A proline in a loop, flanked by a histidine and a valine, is the most distinctive residue of this site: its ring offers a nonpolar surface, and the backbone around it offers hydrogen-bond acceptors. The target is a PadR family transcriptional regulator from Bacillaceae, possibly a single domain of it, and the binder is a helical minibinder of 77 residues.

Target sequence: MNSVIENLLETRKHLIDEIKSLTHEEFNRKPGSDQWSVAEVCHHLVILETRTAMLIQHLVKQPDHKKVEPKPIYLATDRSKKFNAPESAQPSGEPFEVKQMLEMLTDARDGLMKVLESIDNKNVLSEKSAAHPVFGELPLSQWVELIDLHEQRHIEQIKEIKQLVL

Starting binder: SDKALAYKMFKRVFKLEYGDKFDDFVEYLEKKGLDKKELSYDELKEEAKEFFKENYDFDEDELLHVKITFDAAAFFM

Structure prediction before any mutation:
């Protein structure tokens, strides 16, 4: 758990470094009609992190235990494999201020950290699982790791977008 | 992303989570003529909540679990 938290903090620092100096126009500019802006990628990350924190909070309160084997989640960093978001997870397309998004990212991270801090025995995260549409049943510990891996994947996407809009 | 992909991901998650109850849900959709309609992710979520409430007497905590199960499918992007 401590190494995952360290990775989350390091990856978040890299995300902030990629976006903090963008102008409002650069942040919200779509490189093409079928491509997300940097703002839309960031908003997607806020939504996913918030939903994952809610999933963990819900499942740690349940009496059921479903211990499953870890899955090869490192594949989530492979940009050659596209996993389109379901319609309900798509960005709305509305613009965001960079400062506004930094606050939203901070709020989502604070929410995740509160959930993790509320768990007295961290072994619970290895003893409970939830179904993932790509990986099947994942231990909750891997759901946490996946937040970091997905953010890493989207940082690479942001770098690609920046090359097109700057 | 399109509605066909959303439906495929929904089916994967729900079969894993609910097993035979998911098979009953698929039959429910077929009886209502919804299996060939392009339903949005939110529409599938609401149909599933209605189905489990009516056919399995799910309480508020169980319906919350259904909702969270749907929402987790959006995580894999």
């Amino acid at each position: 758990m401590n190494s995952v938290i360290e990775n989350l903090l390091e990856t978040r620092k890299h995300l902030i470094d990629e976006i903090k100096s963008l102008t409002h126009e650069e942040f919200n500019r779509k490189p093409g009609s079928d491509q997300w802006s940097v703002a839309e990628v960031c908003h997607h990350l806020v939504i996913l992190e918030t939903r994952t924190a809610m999933l963990i909070q819900h499942l740690v309160k349940q009496p059921d235990h479903k211990k499953v084997e870890p899955k090869p989640i490192y594949l989530a960093t492979d940009r050659s494999k596209k996993f389109n978001a379901p319609e309900s997870a798509q960005p709305s397309g509305e613009p965001f201020e960079v400062k506004q998004m930094l606050e939203m990212l901070t709020d989502a991270r604070d929410g995740l950290m509160k959930v993790l801090e509320s768990i007295d025995n961290k072994n619970v995260l290895s003893e409970k699982s939830a179904a993932h549409p790509v990986f099947g049943e994942l231990p909750l510990s891997q759901w946490v790791e996946l937040i970091d891996l997905h953010e890493q994947r989207h940082i690479e996407q942001i770098k690609e977008i920046k090359q097109l809009v700057l | 992303s399109d509605k066909a992909l959303a439906y495929k991901m929904f089916k994967r998650v729900f079969k894993l989570e609910y097993g035979d109850k998911f098979d009953d849900f698929v039959e429910y959709l077929e009886k209502k003529g919804l299996d060939k309609k392009e339903l949005s992710y939110d529409e599938l979520k609401e149909e599933a909540k209605e189905f489990f409430k009516e056919n399995y007497d799910f309480d508020e905590d169980e319906l919350l679990h259904v909702k969270i199960t749907f929402d987790a499918a959006a995580f894999f992007m």

All structures here are computer models, and every outcome is predicted from them rather than measured.

The proline is the target's Pro133, and the binder's first helix lies against it. The second helix approaches the target's Pro86 and Ser88, while the third runs along a helical face bearing Leu48, Arg51, Leu55, His58 and Trp143. Each mutant is made from the current lead, initially the starting binder, and compared with it.

## Mutant 1: position 12

We begin with valine in place of Arg12, a residue of the binder's first helix that hydrogen-bonds to the backbone of the target's Pro133. The change is predicted to destabilize the complex, and the mutant finds no reliable placement on the target. Valine's short side chain cannot donate a hydrogen bond, so the loop probably loses an anchor.

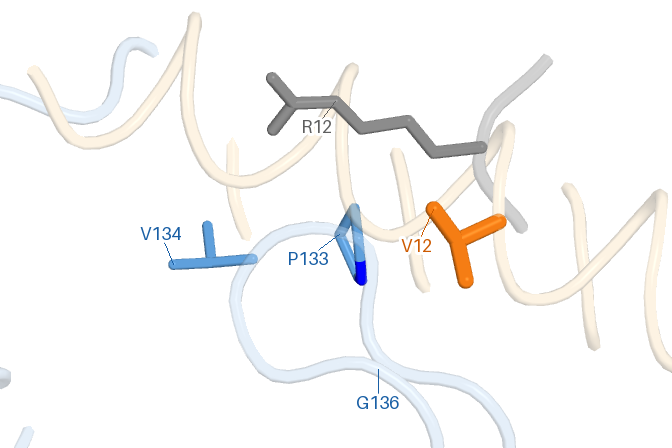
Valine in place of Arg12, laid onto the earlier design's pose near Pro133, Val134 and Gly136, with the old side chain gray, the new one orange and target residues blue. These views use one predicted model apiece and draw its polar contacts as dashes; the text follows the consensus of the predictions, so the two can differ.

## Mutant 2: position 41

Tyr41, in the binder's second helix, rests against the target's Pro86 and Ser88. With tryptophan in its place, the modelled interface deteriorates. No dependable pose emerges, so we can only suppose that the larger ring system fits this spot poorly.

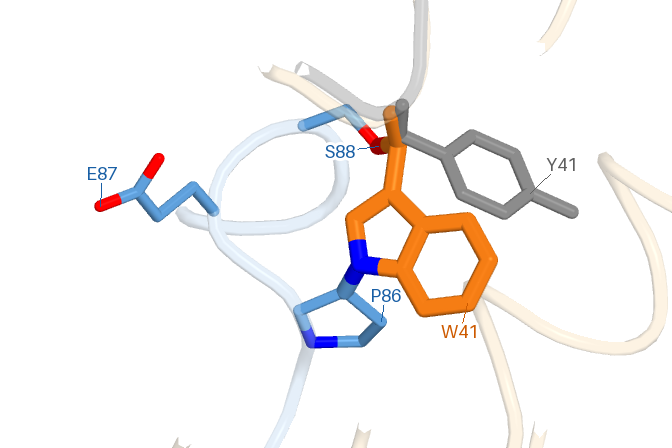
Tryptophan in place of Tyr41, beside the target's Pro86, Glu87 and Ser88.

## Mutant 3: position 42

Next comes valine in place of the binder's Asp42, which only grazes the target's Ser88. This is predicted to destabilize the complex, and the binding mode becomes uncertain. So faint a contact explains little, though a branched, nonpolar side chain may be ill suited beside the serine hydroxyl.

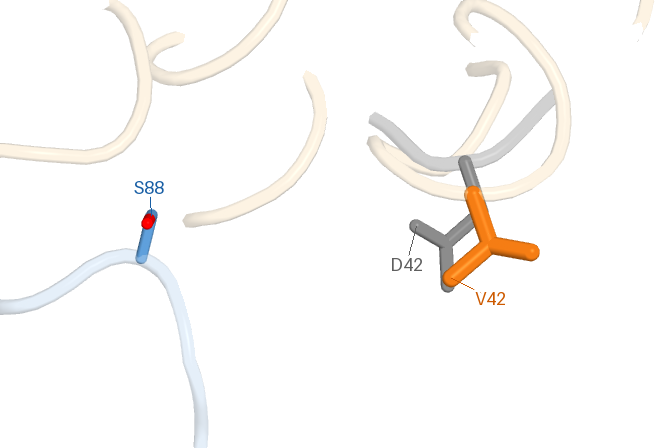
Valine in place of Asp42, with the target's Ser88.

## Mutant 4: position 75

This mutant has alanine in place of Phe75, in the binder's third helix. The phenylalanine contacts the target's Leu48, Thr52, Trp143, Leu146, Ile147 and His150, and its backbone hydrogen-bonds to His150. The modelled interface improves greatly, and the mutant becomes the current lead.

Ala75 touches only Leu48. Elsewhere, the binder's Asp42 gains a hydrogen bond to Ser88 and the backbone of its Asp71 gains one to Arg51, while Tyr41 loses touch with Ser88. Removing the ring probably lets the helix settle differently. A side chain with many contacts is not necessarily well accommodated.

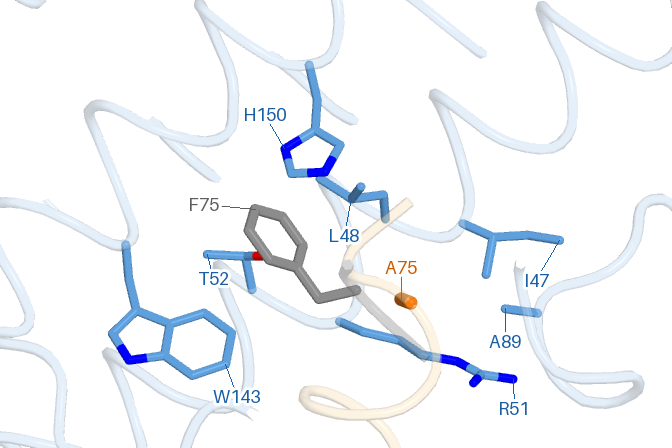
Alanine in place of Phe75, among target residues including Leu48, Thr52, Trp143 and His150.

## Mutant 5: position 12

In the current lead, Arg12 hydrogen-bonds to the backbone of both Pro133 and Val134 of the target. Putting alanine in its place is predicted to destabilize the complex severely, leaving no trustworthy pose. Alanine suits a helix well, so the likelier cause is the loss of arginine's reach and hydrogen-bond donors.

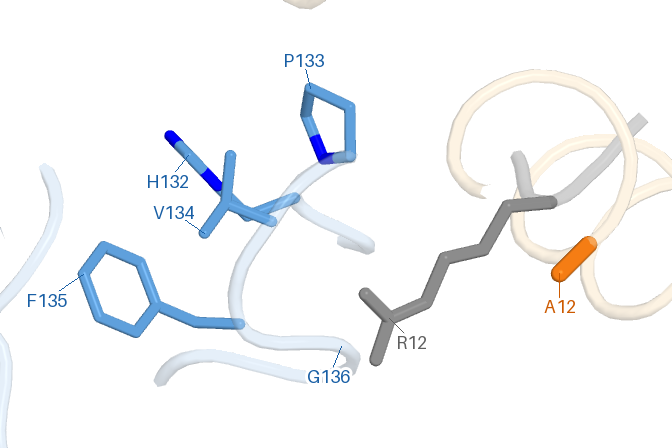
Alanine in place of Arg12, beside the target loop from His132 to Gly136.

## Mutant 6: position 75

Now we try leucine in place of the binder's Ala75, whose methyl group meets the target's Leu48. The modelled interface deteriorates sharply, and the binder has no well-defined position. With the surrounding residues as they are in this lead, there may be too little room for leucine.

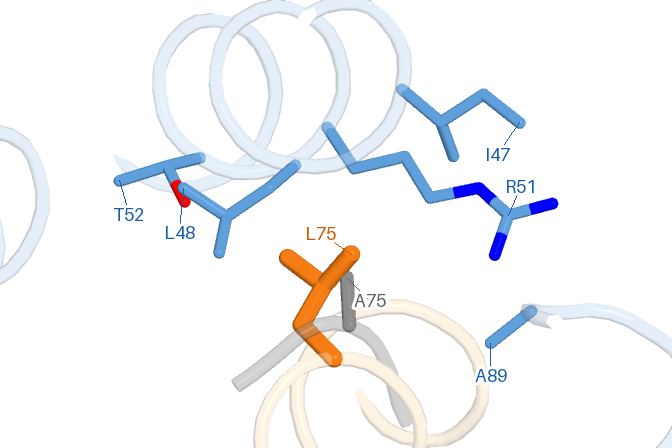
Leucine in place of Ala75, near the target's Ile47, Leu48, Arg51 and Thr52.

## Mutant 7: position 40

Ser40 lies in the loop just before the binder's second helix and makes no lasting contact with the target. Glutamine in its place is predicted to destabilize the complex strongly, and no convincing pose results. Contacts do not explain this. Serine often caps the start of a helix, so the damage may lie within the binder.

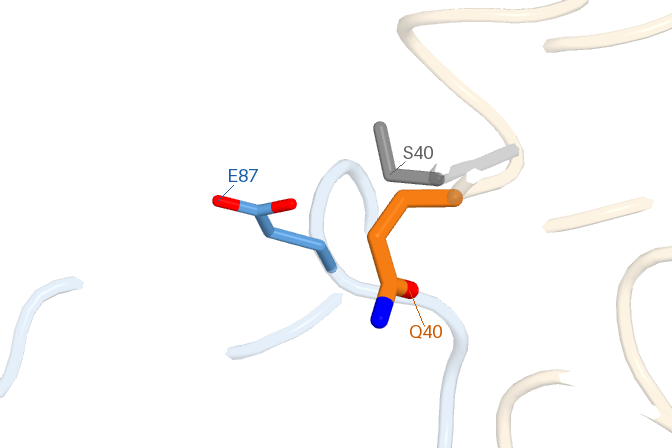
Glutamine in place of Ser40, with the target's Glu87.

## Mutant 8: position 12

Here we put methionine in place of Arg12, the binder's hydrogen-bond donor to the backbone of Pro133 and Val134. The modelled interface deteriorates greatly. Met12 lies against Pro133, but the hydrogen bonds are gone. Taken with valine and alanine, this suggests that length and packing cannot replace arginine's polar tip.

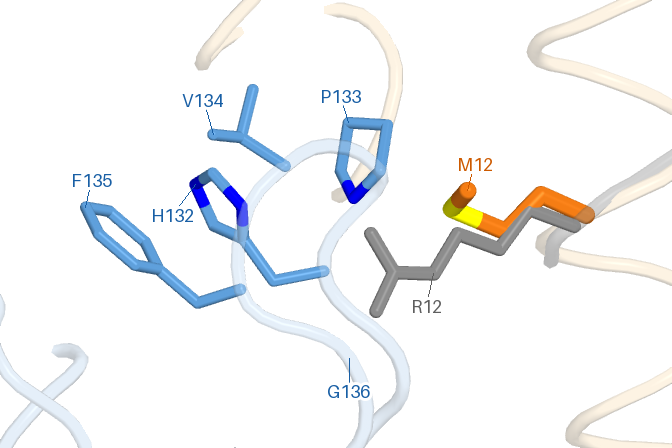
Methionine in place of Arg12, beside the target's His132, Pro133 and Val134.

## Mutant 9: positions 40 and 68

Two binder changes come together: lysine in place of Ser40, which has no stable target contact, and methionine in place of Ile68, which meets the target's Leu55 and His58. The pair is predicted to destabilize the complex by a wide margin.

Lys40 also stays clear of the target, while Met68 keeps isoleucine's partners and adds Met54. The contacts do not account for the loss, and neither change is isolated, although the glutamine mutant makes position 40 a suspect.

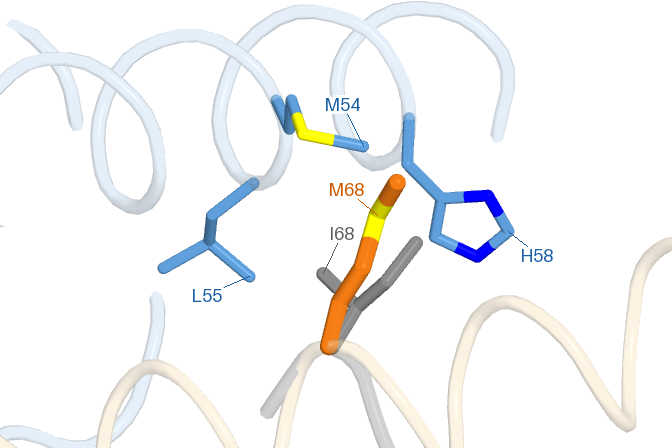
Methionine in place of Ile68, against the target's Met54, Leu55 and His58.

## Mutant 10: position 65

His65, in the binder's third helix, both hydrogen-bonds to and leans on the target's His58. With serine in its place, the modelled interface deteriorates. Ser65 keeps both kinds of contact, and the binder's Glu17 even gains a salt bridge to the target's Lys66. The cause is unclear, but serine may cover His58 less well than a ring does.

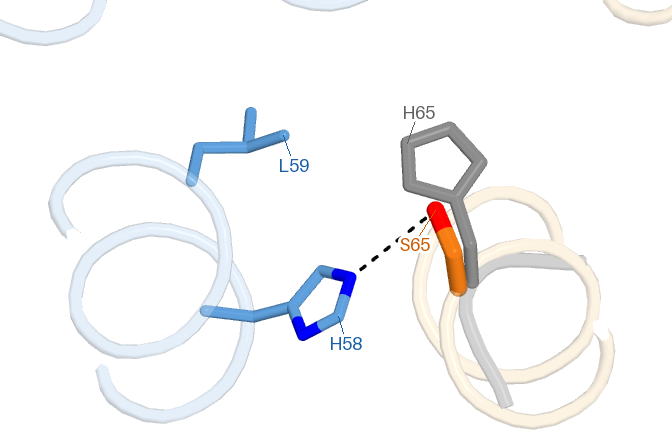
Serine in place of His65, near the target's His58 and Leu59.

## Mutant 11: position 42

Consider glutamate in place of the binder's Asp42, which touches and hydrogen-bonds to the target's Ser88 but sits near the like charge of Glu87. The modelled interface is about as good as before, and the current lead stays. Glu42 merely brushes Ser88 and is no longer close to Glu87, so a lost hydrogen bond may be offset by less repulsion.

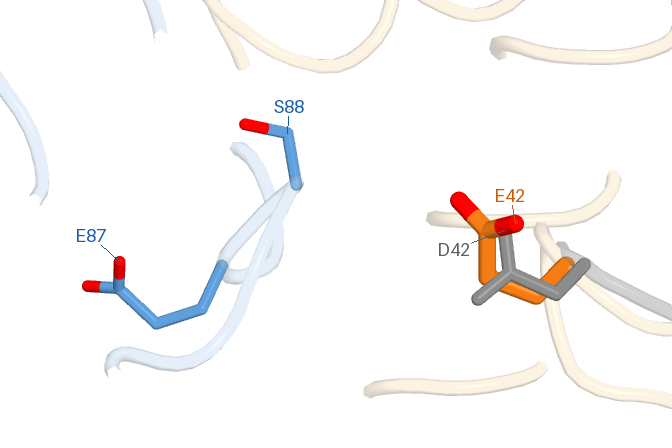
Glutamate in place of Asp42, beside the target's Glu87 and Ser88.

## Mutant 12: position 77

The binder's last residue, Met77, rests on the target's Phe83. Lysine in its place is predicted to destabilize the complex.

Lys77 contacts Trp36, His44, Asn84 and Ala85, and its backbone hydrogen-bonds to His150. The binder's Leu5 also picks up Asn84, and Met9 picks up Pro86. These additions may not repay the cost of bringing a charged group into surroundings that suit methionine.

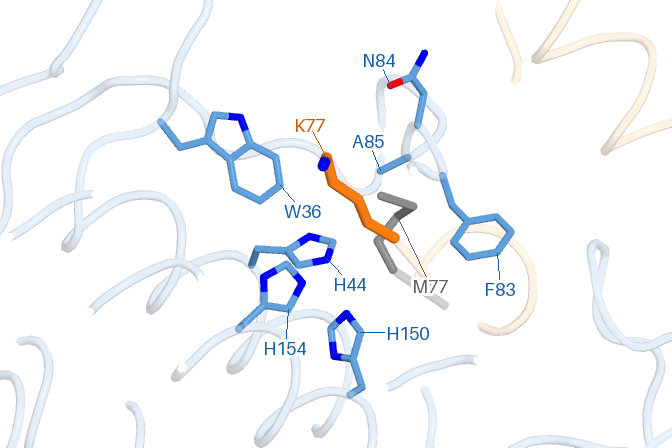
Lysine in place of Met77, among target residues including Trp36, His44, Phe83 and His150.

## Mutant 13: positions 41 and 74

This mutant combines phenylalanine in place of Tyr41 with valine in place of Ala74. Both original binder residues contact the target's Pro86. The modelled interface deteriorates badly.

The new residues still touch Pro86, but Asp42 loses its hydrogen bond to Ser88. Valine may crowd the proline or strain the helix, or the tyrosine hydroxyl may be missed; we cannot separate these effects.

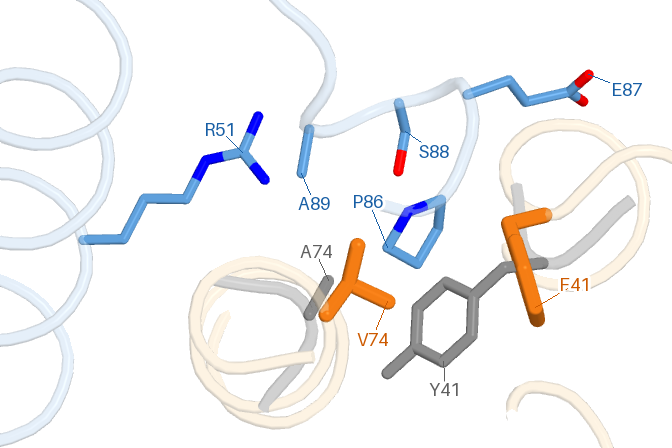
Valine in place of Ala74 and phenylalanine in place of Tyr41, around the target's Pro86, Glu87 and Ser88.

## Mutant 14: position 76

We turn to leucine in place of Phe76, which lies against the target's His132 at the end of the binder's third helix. The change is predicted to destabilize the complex. Leu76 reaches Leu48, Trp143 and Leu146 as well as His132, so it does not lack neighbours. A flat aromatic ring may simply fit beside the histidine better than a branched chain.

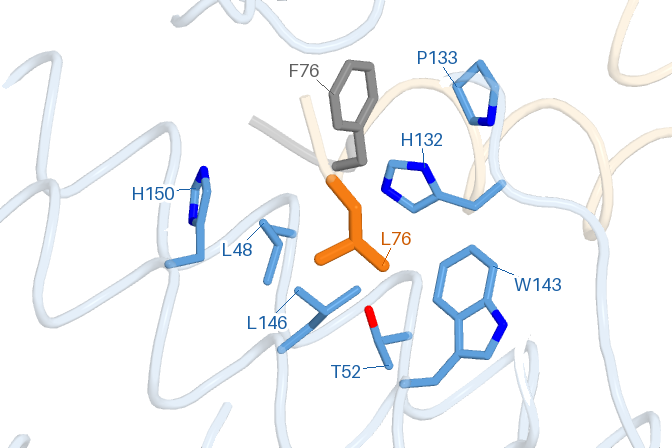
Leucine in place of Phe76, among the target's Leu48, His132, Trp143 and Leu146.

## Mutant 15: position 74

The binder's Ala74 presses its methyl group against the target's Pro86. With glycine in its place, the modelled interface improves, and this mutant takes over as the current lead.

Gly74 only skims Pro86, Ser88 and Ala89. Glycine usually costs a helix some stability, but near the helix end that cost may be small, and having no side chain probably leaves the target loop more room.

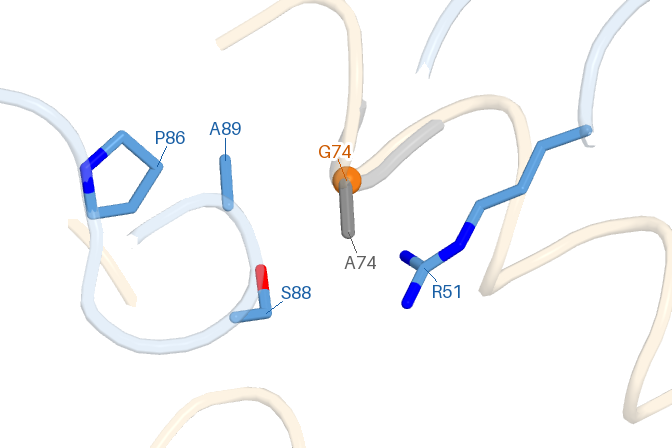
Glycine in place of Ala74, near the target's Pro86, Ser88 and Ala89.

## Mutant 16: positions 74 and 77

Alanine in place of Gly74 is paired with glutamine in place of Met77. In the current lead, the glycine lightly touches the target's Pro86, Ser88 and Ala89, and the methionine contacts Pro86 and Pro133. A large destabilization of the complex is predicted.

Ala74 makes the same faint contacts, while Gln77 meets Ala85 and Pro86 but not Pro133. Restoring alanine undoes the previous gain, which accounts for some of the loss. Polar glutamine may add to it, as lysine also fares poorly here.

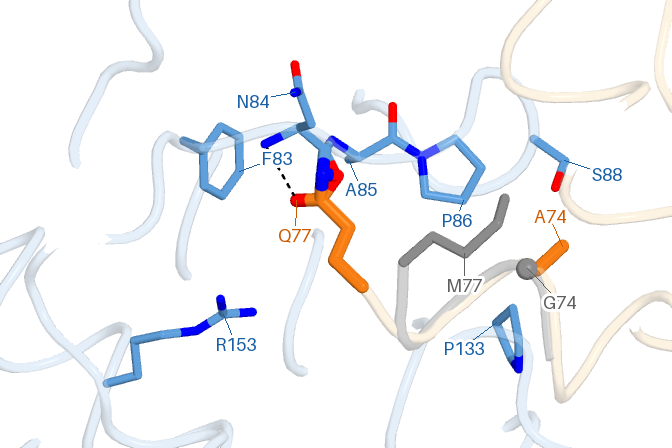
Glutamine in place of Met77 and alanine in place of Gly74, near the target's Ala85, Pro86, Ser88 and Pro133.

## Mutant 17: positions 68 and 75

Here the binder has valine in place of Ile68, which contacts the target's Leu55 and His58, and leucine in place of Ala75, which contacts Leu48. The predicted stability of the complex is essentially unchanged, so neither change is kept.

Val68 adds Met54, and Leu75 spreads across Ile47, Leu48 and Arg51. The binder's Leu64 gains contact with His58, but Asp71 loses its backbone hydrogen bond to Arg51, and Lys45 comes near that arginine's like charge. Leucine is tolerated here, unlike in mutant 6, perhaps because Gly74, Val68 or both give the helix room to adjust.

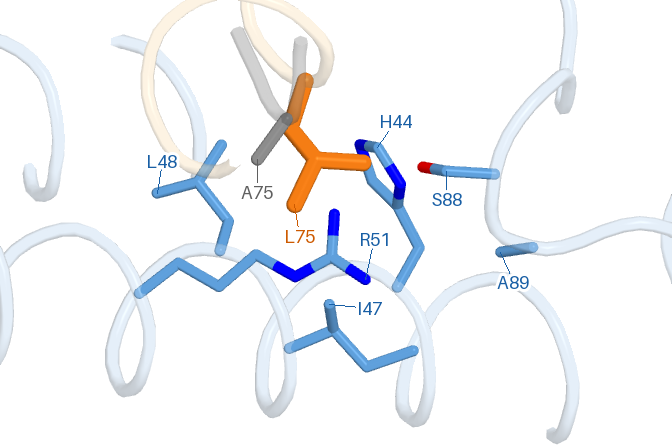
Leucine in place of Ala75, against the target's Ile47, Leu48 and Arg51.

## Mutant 18: positions 69 and 76

This mutant carries isoleucine in place of Thr69, which just reaches the target's Leu55, and tryptophan in place of Phe76, which in the current lead sits among Leu48, His132, Trp143, Leu146 and His150. Together they are predicted to stabilize the complex, and both are carried forward.

Ile69 lightly touches Leu55 and Ala130. Trp76 trades Trp143 for Pro133 and keeps the other partners, while the binder's Asp42 no longer rests on Ser88. The broader ring may span the helical face and the loop more fully, and isoleucine may suit its nonpolar neighbours, but neither can take the credit alone.

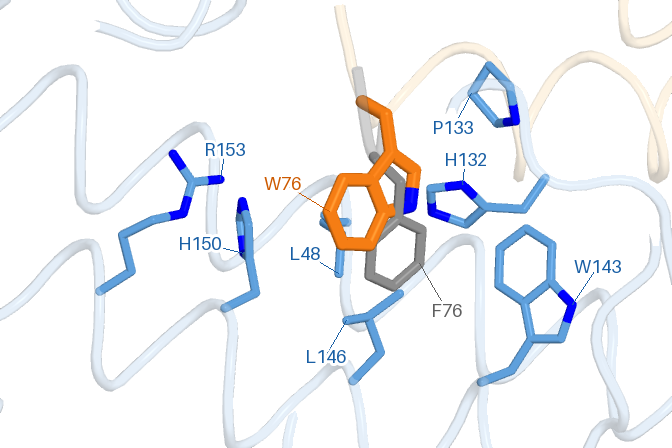
Tryptophan in place of Phe76, among the target's Leu48, His132, Pro133, Leu146 and His150.

## The resulting design

Mutant 18 is the best design overall. It differs from the start by Ile69, Gly74, Ala75 and Trp76, all in the third helix, and its interface is modelled with confidence and is greatly improved.

Final binder: SDKALAYKMFKRVFKLEYGDKFDDFVEYLEKKGLDKKELSYDELKEEAKEFFKENYDFDEDELLHVKIIFDAAGAWM

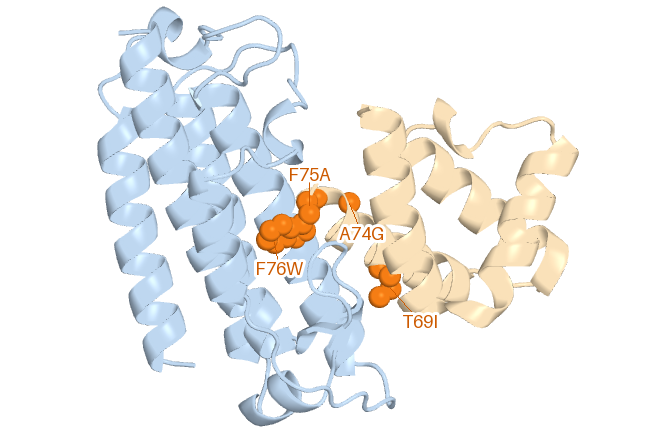
The whole final complex, with the target pale blue, the binder pale orange and the side chains that differ from the start as orange spheres.

## What this target wants

At the target's Pro133 loop, the predictions favor arginine at binder position 12, hydrogen-bonding to the backbone, with nonpolar Met9, Val13 and Leu16 packed nearby. Along the helical face, they favor histidine at 65 against His58. Ile68 and Ala72 cover Leu55, and Asp71 meets Arg51, although these positions are not tested individually.

At the end of the third helix, the predictions favor small residues followed by a large one: glycine at 74, alanine at 75 and an aromatic ring at 76, best seen as tryptophan alongside Ile69. Leucine at 75 is tolerated only in a setting with smaller residues at 68 and 74.

They argue against nonpolar replacements for Arg12, phenylalanine at 75, leucine at 76 and lysine, or probably glutamine, in place of Met77. They also favor keeping Ser40, Tyr41 and an acidic residue at 42, even though these make no firm target contact in the final model.